# Antibody Fv design against a bacterial cupin

The target was a bacterial Cupin 2 conserved barrel domain-containing protein.

Target sequence (residues named without a prefix): MLETAFNLTQSEVKLVENVLNRDHIQINHMILNQGEALPEHYANSNVYMVVLKGNLNLTLEEETARDYTAGHLVEIPFNLKMNVRNISQPTLELMVIKAPHPDKYPGEQGKSV

Starting Fv (heavy chain H: and light chain L:, each numbered sequentially): VH: EVQLQQSGAELVKPGASVKLSCTASGFRLTLFQMHWVKQRPEKGLEWIGRIIAKVDLIKYDPKFQDKATITADTSSNTAYLQLSSLTSEDTAVYYCAGIVLPKTAYWGQGTTLTVSS VL: DIQMTQSPASLSASVGETVTITCRASGNVDDEVAWYQQKQGKSPQLLVYNADNLADGVPSRFSGSGSGTQYSLKINSLQPEDFGSYYCQHYKKTPWTFGGGTKLEIK

Computed backbone of the complex, before any changes:
């Protein structure tokens, strides 16, 4: 087989799972029930969130929270503080992509002035 | 090696404005937060504000809201601190600091500003 | 805004002694506290982040502790190079205020 297929876990409870972990990219799958949130943290790479189901309530730094429904792709730059919550829907389901892989996020070599 | 190189010492008259610079090398300005810190002679450190250049997001301590203007030029990898309506209270060393949380802080060498009539 | 109250303002100690510097935050900062060392005429240098993690290259005689609103920096077995000024800082939310500083002098 030339391709590799990955199954996404179905869950009735909070889930954070790593789906794919390669040198250049990390892909996680997350399920948050209503009222649930991820711990507050800083983006450790460029983060891309795809909303598969529900409504993502997202706060970046100290700015006004924004809501994104299913079908949105949200790009979050490296080193922003973020709060990810499900406040309005029974289930929030996300794909969360980090590129480059967080462990490979030094300053870019040769890009210094 | 990441370095922050600040502009040279300034001697200016009250009422003038000055623009201090902080140029990064070894790291892109868009990958860290650039903070500015004031230290008056024999005084402690005061946080002025910071810019997240990637998204042009700027915050100030309210004490400096009407005194300081922070900007960045990503093409030259340089951040700026402009101070307006200078008084003797603005005489200080000004530091830039490049921050990548949780554990990384790079500091410039400081720029001495003297406001004297 | 969250204020950091640092004590003592100055401290005299001999080489080999152990000293402790404290900071109290006016509100909960959830361990988002840094400690900086500044030697006379030099830029500040990061010693501790997240209340109790040593920055790279910092000797193990330095340690941070605390939670909520109370935080401390401890220096075991003081060395001659440890004399200078020390500052706590929170980074829970802007403004990122510093403590008033502690000047550590050789006795």
């Amino acid at each position: 087989m030339l391709e590799t297929a990955f199954n996404l876990t179905q869950s009735e409870v909070k889930l954070v799972e790593n789906v794919l972990n390669r040198d250049h990219i990390q892909i996680n799958h997350m399920i948050l029930n209503q009222g649930e949130a991820l711990p507050e943290h800083y983006a450790n790479s460029n983060v891309y969130m795809v909303v598969l189901k529900g409504n993502l309530n997202l706060t970046l730094e100290e700015e006004t929270a924004r809501d994104y429904t299913a079908g949105h792709l949200v790009e979050i730059p490296f080193n922003l503080k973020m709060n990810v919550r499900n406040i309005s829907q029974p289930t929030l389901e996300l794909m969360v992509i980090k590129a480059p892989h967080p462990d490979k996020y030094p300053g870019e070599q040769g890009k210094s002035v | 090696e990441v370095q922050l190189q600040q502009s040279g010492a300034e001697l200016v008259k009250p009422g003038a404005s000055v623009k201090l610079s902080c140029t990064a090398s070894g790291f892109r300005l868009t990958l860290f937060q650039m903070h500015w810190v004031k230290q008056r002679p024999e005084k402690g450190l005061e946080w002025i504000g910071r810019i997240i250049a990637k998204v042009d997001l700027i915050k100030y301590d309210p004490k400096f809201q009407d005194k300081a203007t922070i900007t960045a030029d990503t093409s030259s990898n340089t951040a700026y601190l402009q101070l307006s309506s200078l008084t003797s209270e603005d005489t200080a060393v000004y530091y830039c600091a490049g921050i990548v949380l949780p554990k990384t802080a790079y500091w410039g060498q400081g720029t001495t500003l003297t406001v004297s009539s | 805004d969250i204020q950091m109250t640092q004590s003592p303002a100055s401290l005299s100690a001999s080489v080999g002694e152990t000293v402790t510097i404290t900071c109290r935050a006016s509100g909960n900062v959830d361990d988002e506290v840094a400690w900086y060392q500044q030697k006379q005429g030099k830029s500040p240098q990061l010693l501790v982040y997240n209340a109790d993690n040593l920055a790279d290259g910092v000797p193990s005689r330095f340690s941070g502790s605390g939670s909520g609103t109370q935080y401390s920096l401890k220096i075991n077995s003081l060395q001659p190079e440890d004399f200078g000024s020390y500052y706590c800082q929170h980074y829970k939310k802007t403004p990122w205020t510093f403590g008033g500083g502690t000047k550590l002098e050789i006795k």

All structures and binding effects described here were computed, and none was measured.

## Trial 1: L:K92D

L:K92D, in CDR-L3, was predicted to leave binding about the same. The lysine had formed a salt bridge with E40, whereas aspartate set a like charge beside it, and the H:K59 bridge to E63 also disappeared. The backbone hydrogen bond to K81 survived and may have mattered more than the charge. The change was not kept.

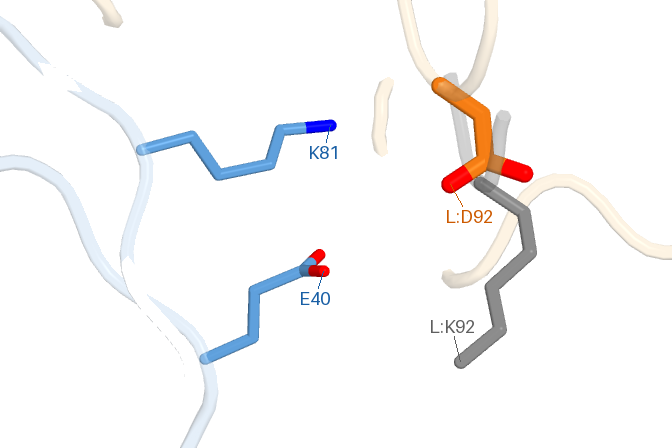
L:K92D near E40 and K81, with the old side chain gray, the new one orange and target residues blue. Only one of the repeated predictions is pictured each time, with dashes for its possible hydrogen bonds; the text counts only contacts that most of the models share.

## Trial 2: H:K54F

The CDR-H2 change H:K54F was predicted to impair binding. Both side chains rested against P77, but H:L31 lost F78 and H:I99 lost its backbone hydrogen bond to N79. The rigid ring may have disturbed how the neighboring loops sat. Lysine stayed.

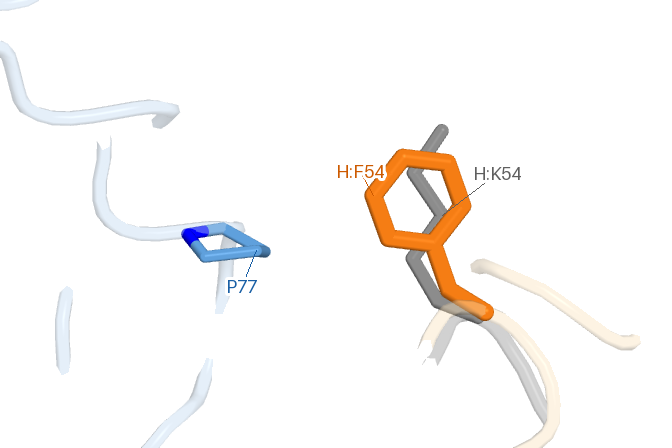
H:K54F beside P77, with the old binder laid onto the new pose.

## Trial 3: H:L31V

With H:L31V in CDR-H1, no real difference in binding was predicted. Leucine had touched F78 and Y105, while the shorter valine reached only F78, and the H:I99 backbone bond to N79 was lost. These losses apparently cost little, but the parent sequence was retained.

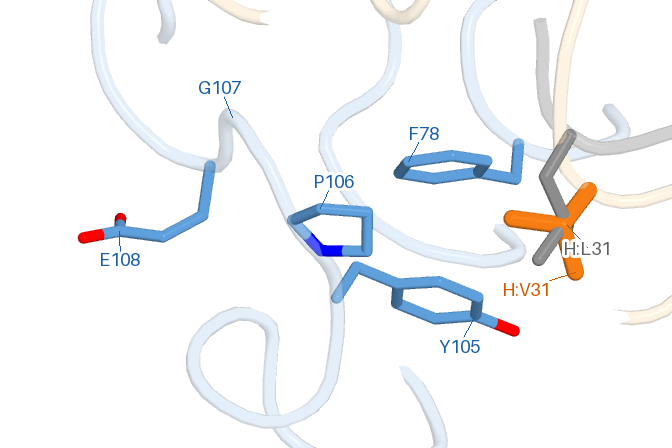
H:L31V with F78, Y105, P106, G107 and E108.

## Trial 4: H:I52D and H:L57V

Together, H:I52D and H:L57V in CDR-H2 were predicted to destabilize the complex severely. H:I52 had lain against E61 and L80, and H:L57 against E61 and E63. The variant could not be placed reliably on the target, so its contacts were unknown. An added carboxylate near these glutamates was a plausible problem, though the changes were not separated. Both were discarded.

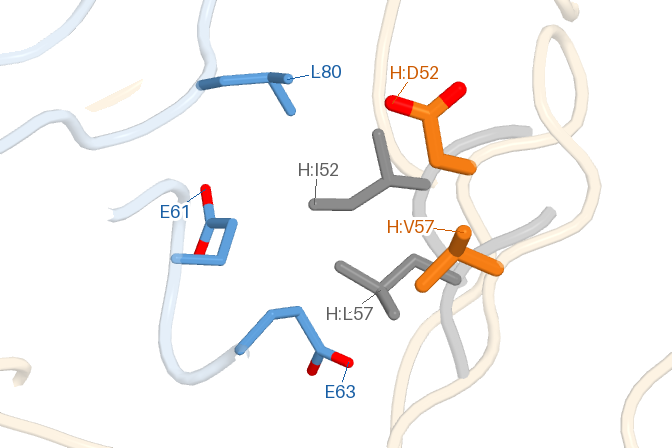
H:I52D and H:L57V with E61, E63 and L80, the variant laid onto the earlier design's pose.

## Trial 5: H:F32L

H:F32L, in CDR-H1, was predicted to improve binding. Leucine only grazed N79, as phenylalanine had, but neighboring H:L31 gained a backbone hydrogen bond to that residue. The benefit therefore seemed indirect, perhaps because a smaller aliphatic side chain let the loop settle against the target. This variant became the parent sequence.

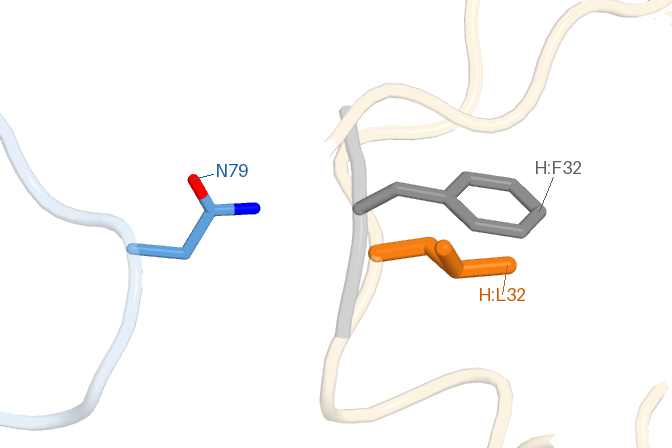
H:F32L next to N79.

## Trial 6: H:I52H

The H:I52H variant was predicted to bind worse. Histidine kept the L80 contact and hydrogen-bonded to the F78 backbone, while H:V55 came to rest against P77. However, isoleucine's packing with E61 was gone, suggesting that a nonpolar fit between E61 and L80 was worth more than the new polar bond. Isoleucine was retained.

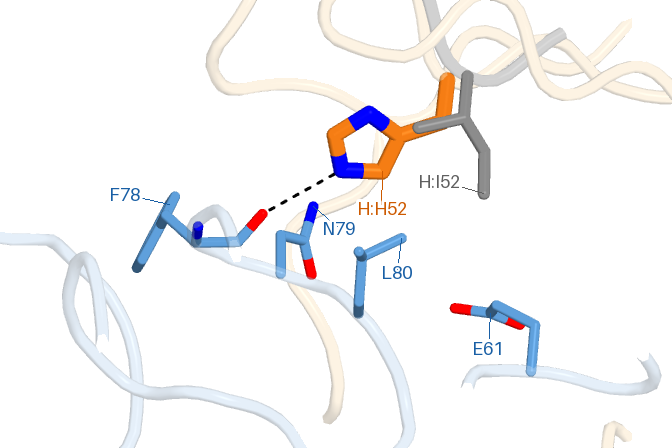
H:I52H among E61, F78, N79 and L80.

## Trial 7: H:L57Y and L:E32M

Pairing H:L57Y with the CDR-L1 change L:E32M was predicted to impair binding. Tyrosine preserved leucine's contacts with E61 and E63 and added hydrogen bonds to E63 and the E62 backbone. Methionine lay against E40, removing a like-charge pairing there but giving up the salt bridge to K81. The H:Q33 hydrogen bond to E61 and the H:K59 bridge to E63 also vanished. The polar losses may have outweighed the gains, and neither change was kept.

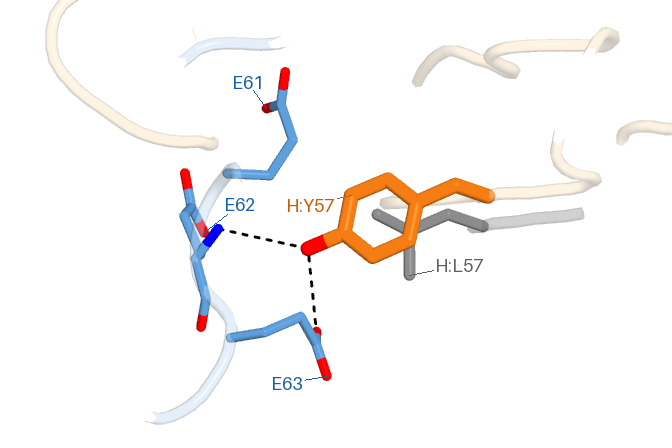
H:L57Y with E61, E62 and E63.

## Trial 8: H:F27N

Predicted binding was essentially unchanged by H:F27N in CDR-H1. Phenylalanine had stacked against P106, which asparagine hardly reached. The pose shifted, and H:K103 lost its contact with G107. The aromatic ring thus appeared dispensable, but the parent sequence stood.

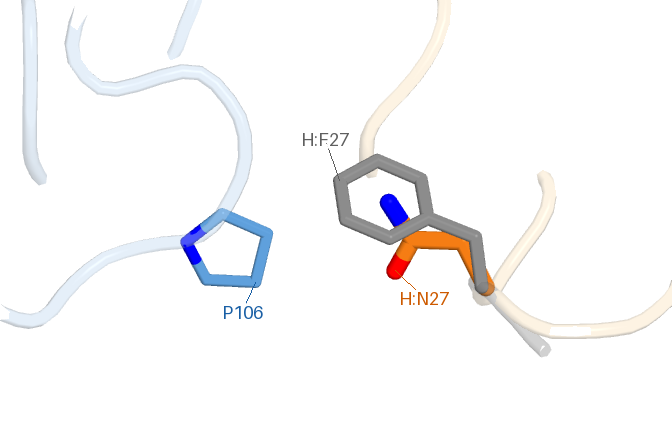
H:F27N near P106.

## Trial 9: H:L32W

H:L32W was predicted to destabilize the complex. Leucine had brushed N79, whereas tryptophan made no lasting target contact. H:L31 lost its backbone bond to N79, and H:Q33 lost its hydrogen bonds to E61 and the N79 backbone. The bulky ring probably displaced its neighbors in CDR-H1, and the change was dropped.

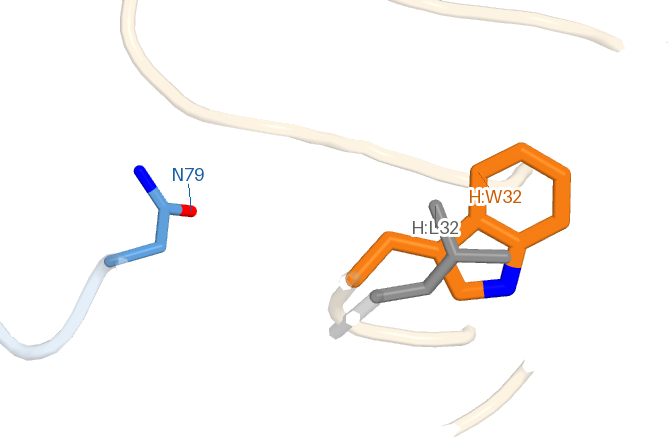
H:L32W in relation to N79.

## Trial 10: H:V100I and L:E32Q

A variant carrying H:V100I in CDR-H3 and L:E32Q was predicted to bind better. Isoleucine extended valine's F78 contact to N79. Glutamate had paired with K81 while facing the like charge of E40, whereas neutral glutamine hydrogen-bonded to both. L:Y91 also gained a backbone bond to K81, although L:D30 now lay near E40 and the H:K59 bridge to E63 was lost. Fuller packing, reduced repulsion or both could have accounted for the result. The pair entered the parent sequence.

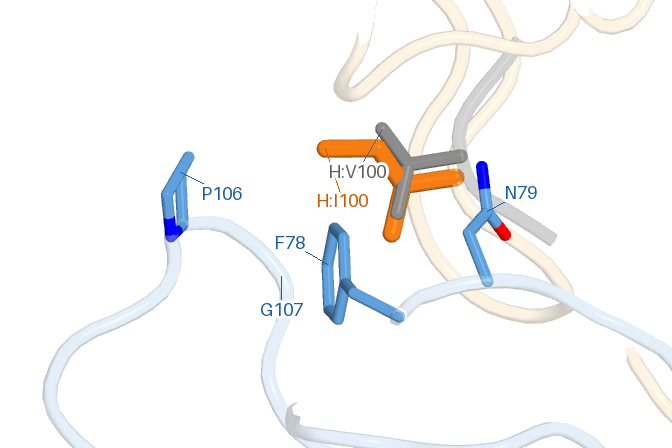
H:V100I with F78, N79, P106 and G107.

## Trial 11: H:L57W and H:Y106H

H:L57W, combined with H:Y106H in CDR-H3, was predicted to impair binding. Where leucine had touched E61 and E63, tryptophan covered E61 and E62 and hydrogen-bonded to E63. Histidine lost tyrosine's faint contact with P106. These contacts did not clearly explain the outcome, and both changes were set aside.

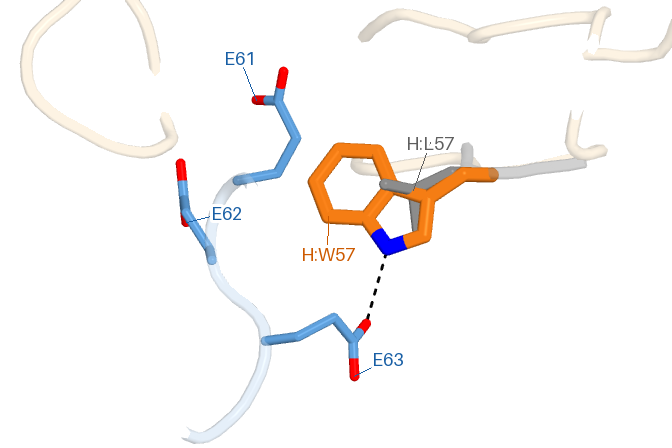
H:L57W with E61, E62 and E63.

## Trial 12: L:D30N

The CDR-L1 change L:D30N was predicted to make little difference to binding. Asparagine removed the like charge near E40 but formed no steady contact of its own, while L:D56 gained a contact with K111. Any repulsion from the aspartate was probably weak, and the parent sequence was unchanged.

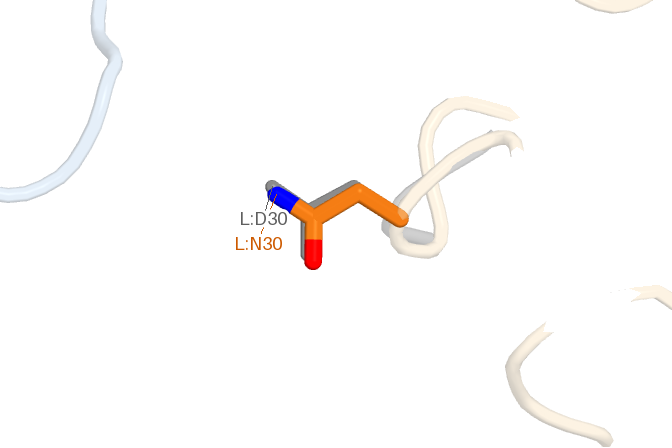
L:D30N, with no target residue close enough to be drawn.

## Trial 13: H:L32H and H:T104S

Making H:L32H alongside the CDR-H3 change H:T104S was predicted to impair binding greatly. Histidine skimmed N79 just as leucine had. Threonine had lightly touched P106 and G107, serine reached only G107, and H:F27 lost its packing with P106. Such modest differences did not account for so large an effect, although a ring at heavy-chain position 32 again accompanied a poorer result. Neither change was carried forward.

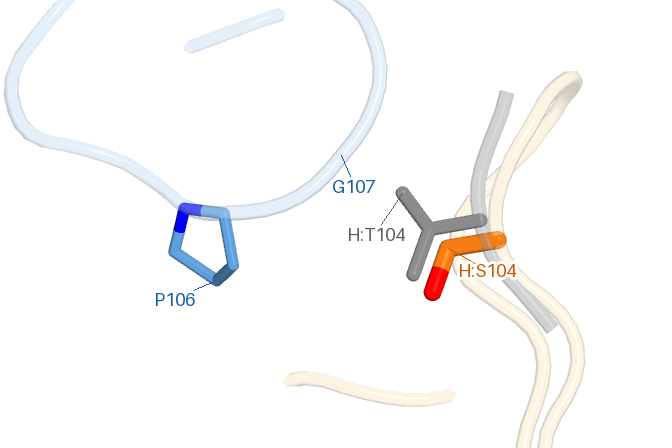
H:T104S near P106 and G107.

## Trial 14: H:F27L and H:L101V

H:F27L and the CDR-H3 change H:L101V were jointly predicted to stabilize the complex. The new leucine still rested on P106, and valine preserved both the Y42 contact and the backbone hydrogen bond to N79. L:Y91 lost its backbone bond to K81. Smaller side chains may have fitted more easily, but the contacts offered no clear reason for the gain. Both changes joined the parent sequence.

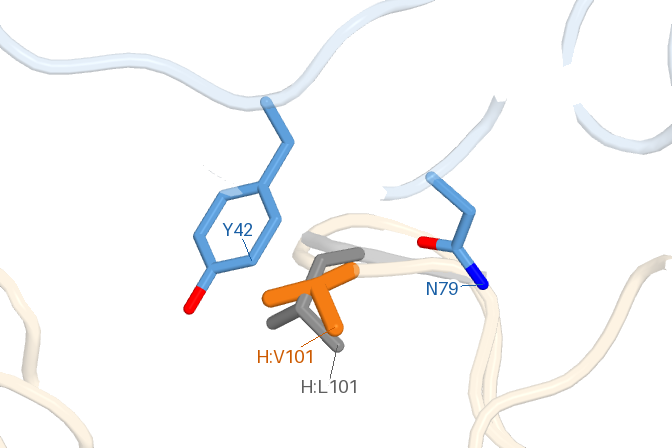
H:L101V with Y42 and N79.

## Trial 15: H:L32W and H:Y106F

With H:L32W and H:Y106F, the Fv was predicted to bind worse. Neither new side chain held a target contact, whereas their predecessors had grazed N79 and P106, respectively. H:L31 lost F78 and H:I100 lost P106, although L:Q32 regained a hydrogen bond to K81. Tryptophan was the likelier cause, given its effect alone in trial 9. The pair was rejected.

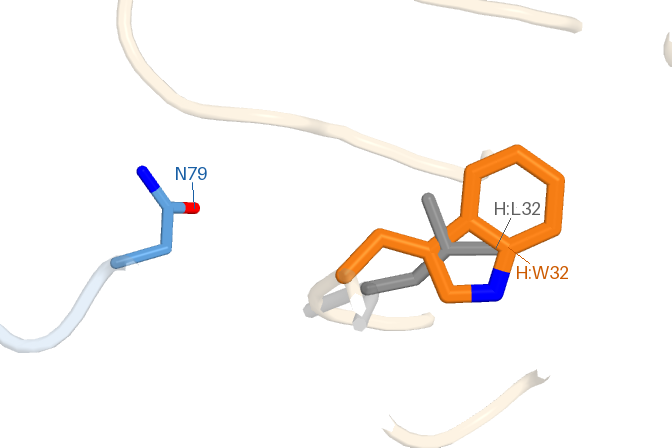
H:L32W in relation to N79.

## Trial 16: H:I99L and L:K93H

H:I99L in CDR-H3 and L:K93H in CDR-L3 were predicted to leave binding much as it was. Leucine kept isoleucine's hydrogen bond to N79, as expected for a bond made by the backbone. Histidine retained lysine's slight contact with E62 but not with K81. L:Q32 and the L:Y91 backbone both bonded to K81 again, without evident benefit, so the parent sequence remained.

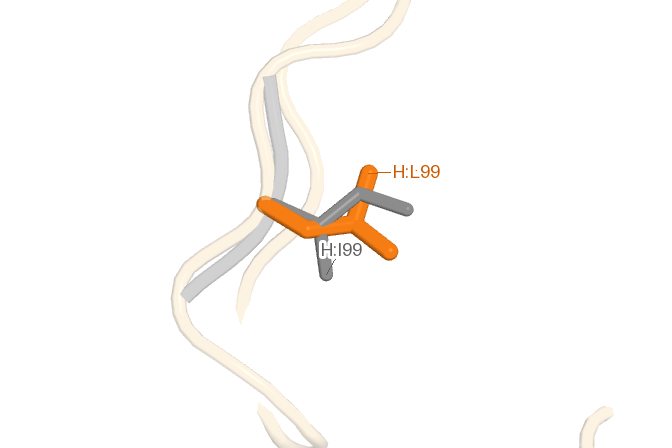
H:I99L, with no target residue close enough to be drawn.

## Final design

The best design came from trial 14 and carried H:F27L, H:F32L, H:V100I, H:L101V and L:E32Q. It was predicted to bind far better than the starting Fv, and its interface was modelled with confidence.

Final sequence: VH: EVQLQQSGAELVKPGASVKLSCTASGLRLTLLQMHWVKQRPEKGLEWIGRIIAKVDLIKYDPKFQDKATITADTSSNTAYLQLSSLTSEDTAVYYCAGIIVPKTAYWGQGTTLTVSS VL: DIQMTQSPASLSASVGETVTITCRASGNVDDQVAWYQQKQGKSPQLLVYNADNLADGVPSRFSGSGSGTQYSLKINSLQPEDFGSYYCQHYKKTPWTFGGGTKLEIK

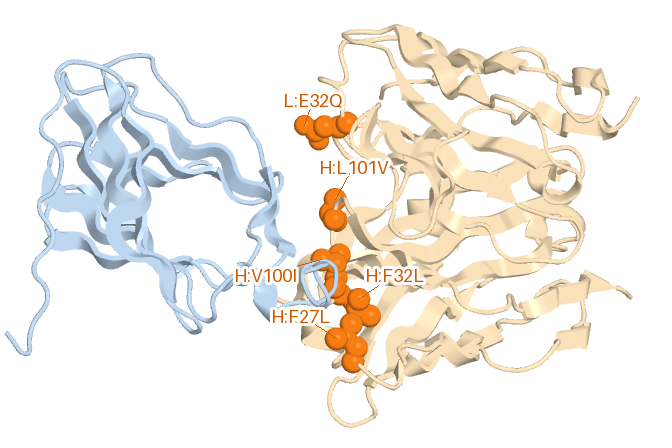
The whole final complex, with the target pale blue, the binder pale orange and side chains that differ from the start shown as orange spheres.

## What the predictions favored

At the center of the site, the predictions favored backbone hydrogen bonds from H:L31, H:I99 and H:V101 to the strand residue N79, with H:Q33 bonding to the N79 backbone and E61. Aliphatic side chains surrounded these bonds: H:L31 against F78 and Y105, H:I100 against F78 and P106, H:V101 against Y42, and H:L27 against P106. Leucine was preferred at heavy-chain position 32, apparently for supporting its neighbors.

Along the acidic E61–E63 loop, the favored arrangement combined a salt bridge from H:R50 to E61, hydrogen bonds from L:T94 to E62, and nonpolar packing by H:I52 and H:L57. Elsewhere, H:K54 lay against P77, and H:K103 engaged G107 and E108. Near E40 and K81, the best design used neutral, polar L:Q32, though its benefit was never isolated, and L:K92, whose charge seemed dispensable.

The predictions argued against aromatic rings at heavy-chain positions 32 and 54 and histidine at 52. Aspartate at 52 and valine, tyrosine or tryptophan at 57 also fared poorly, but were tried only alongside other changes. Extra hydrogen bonds alone did not reliably improve predicted binding.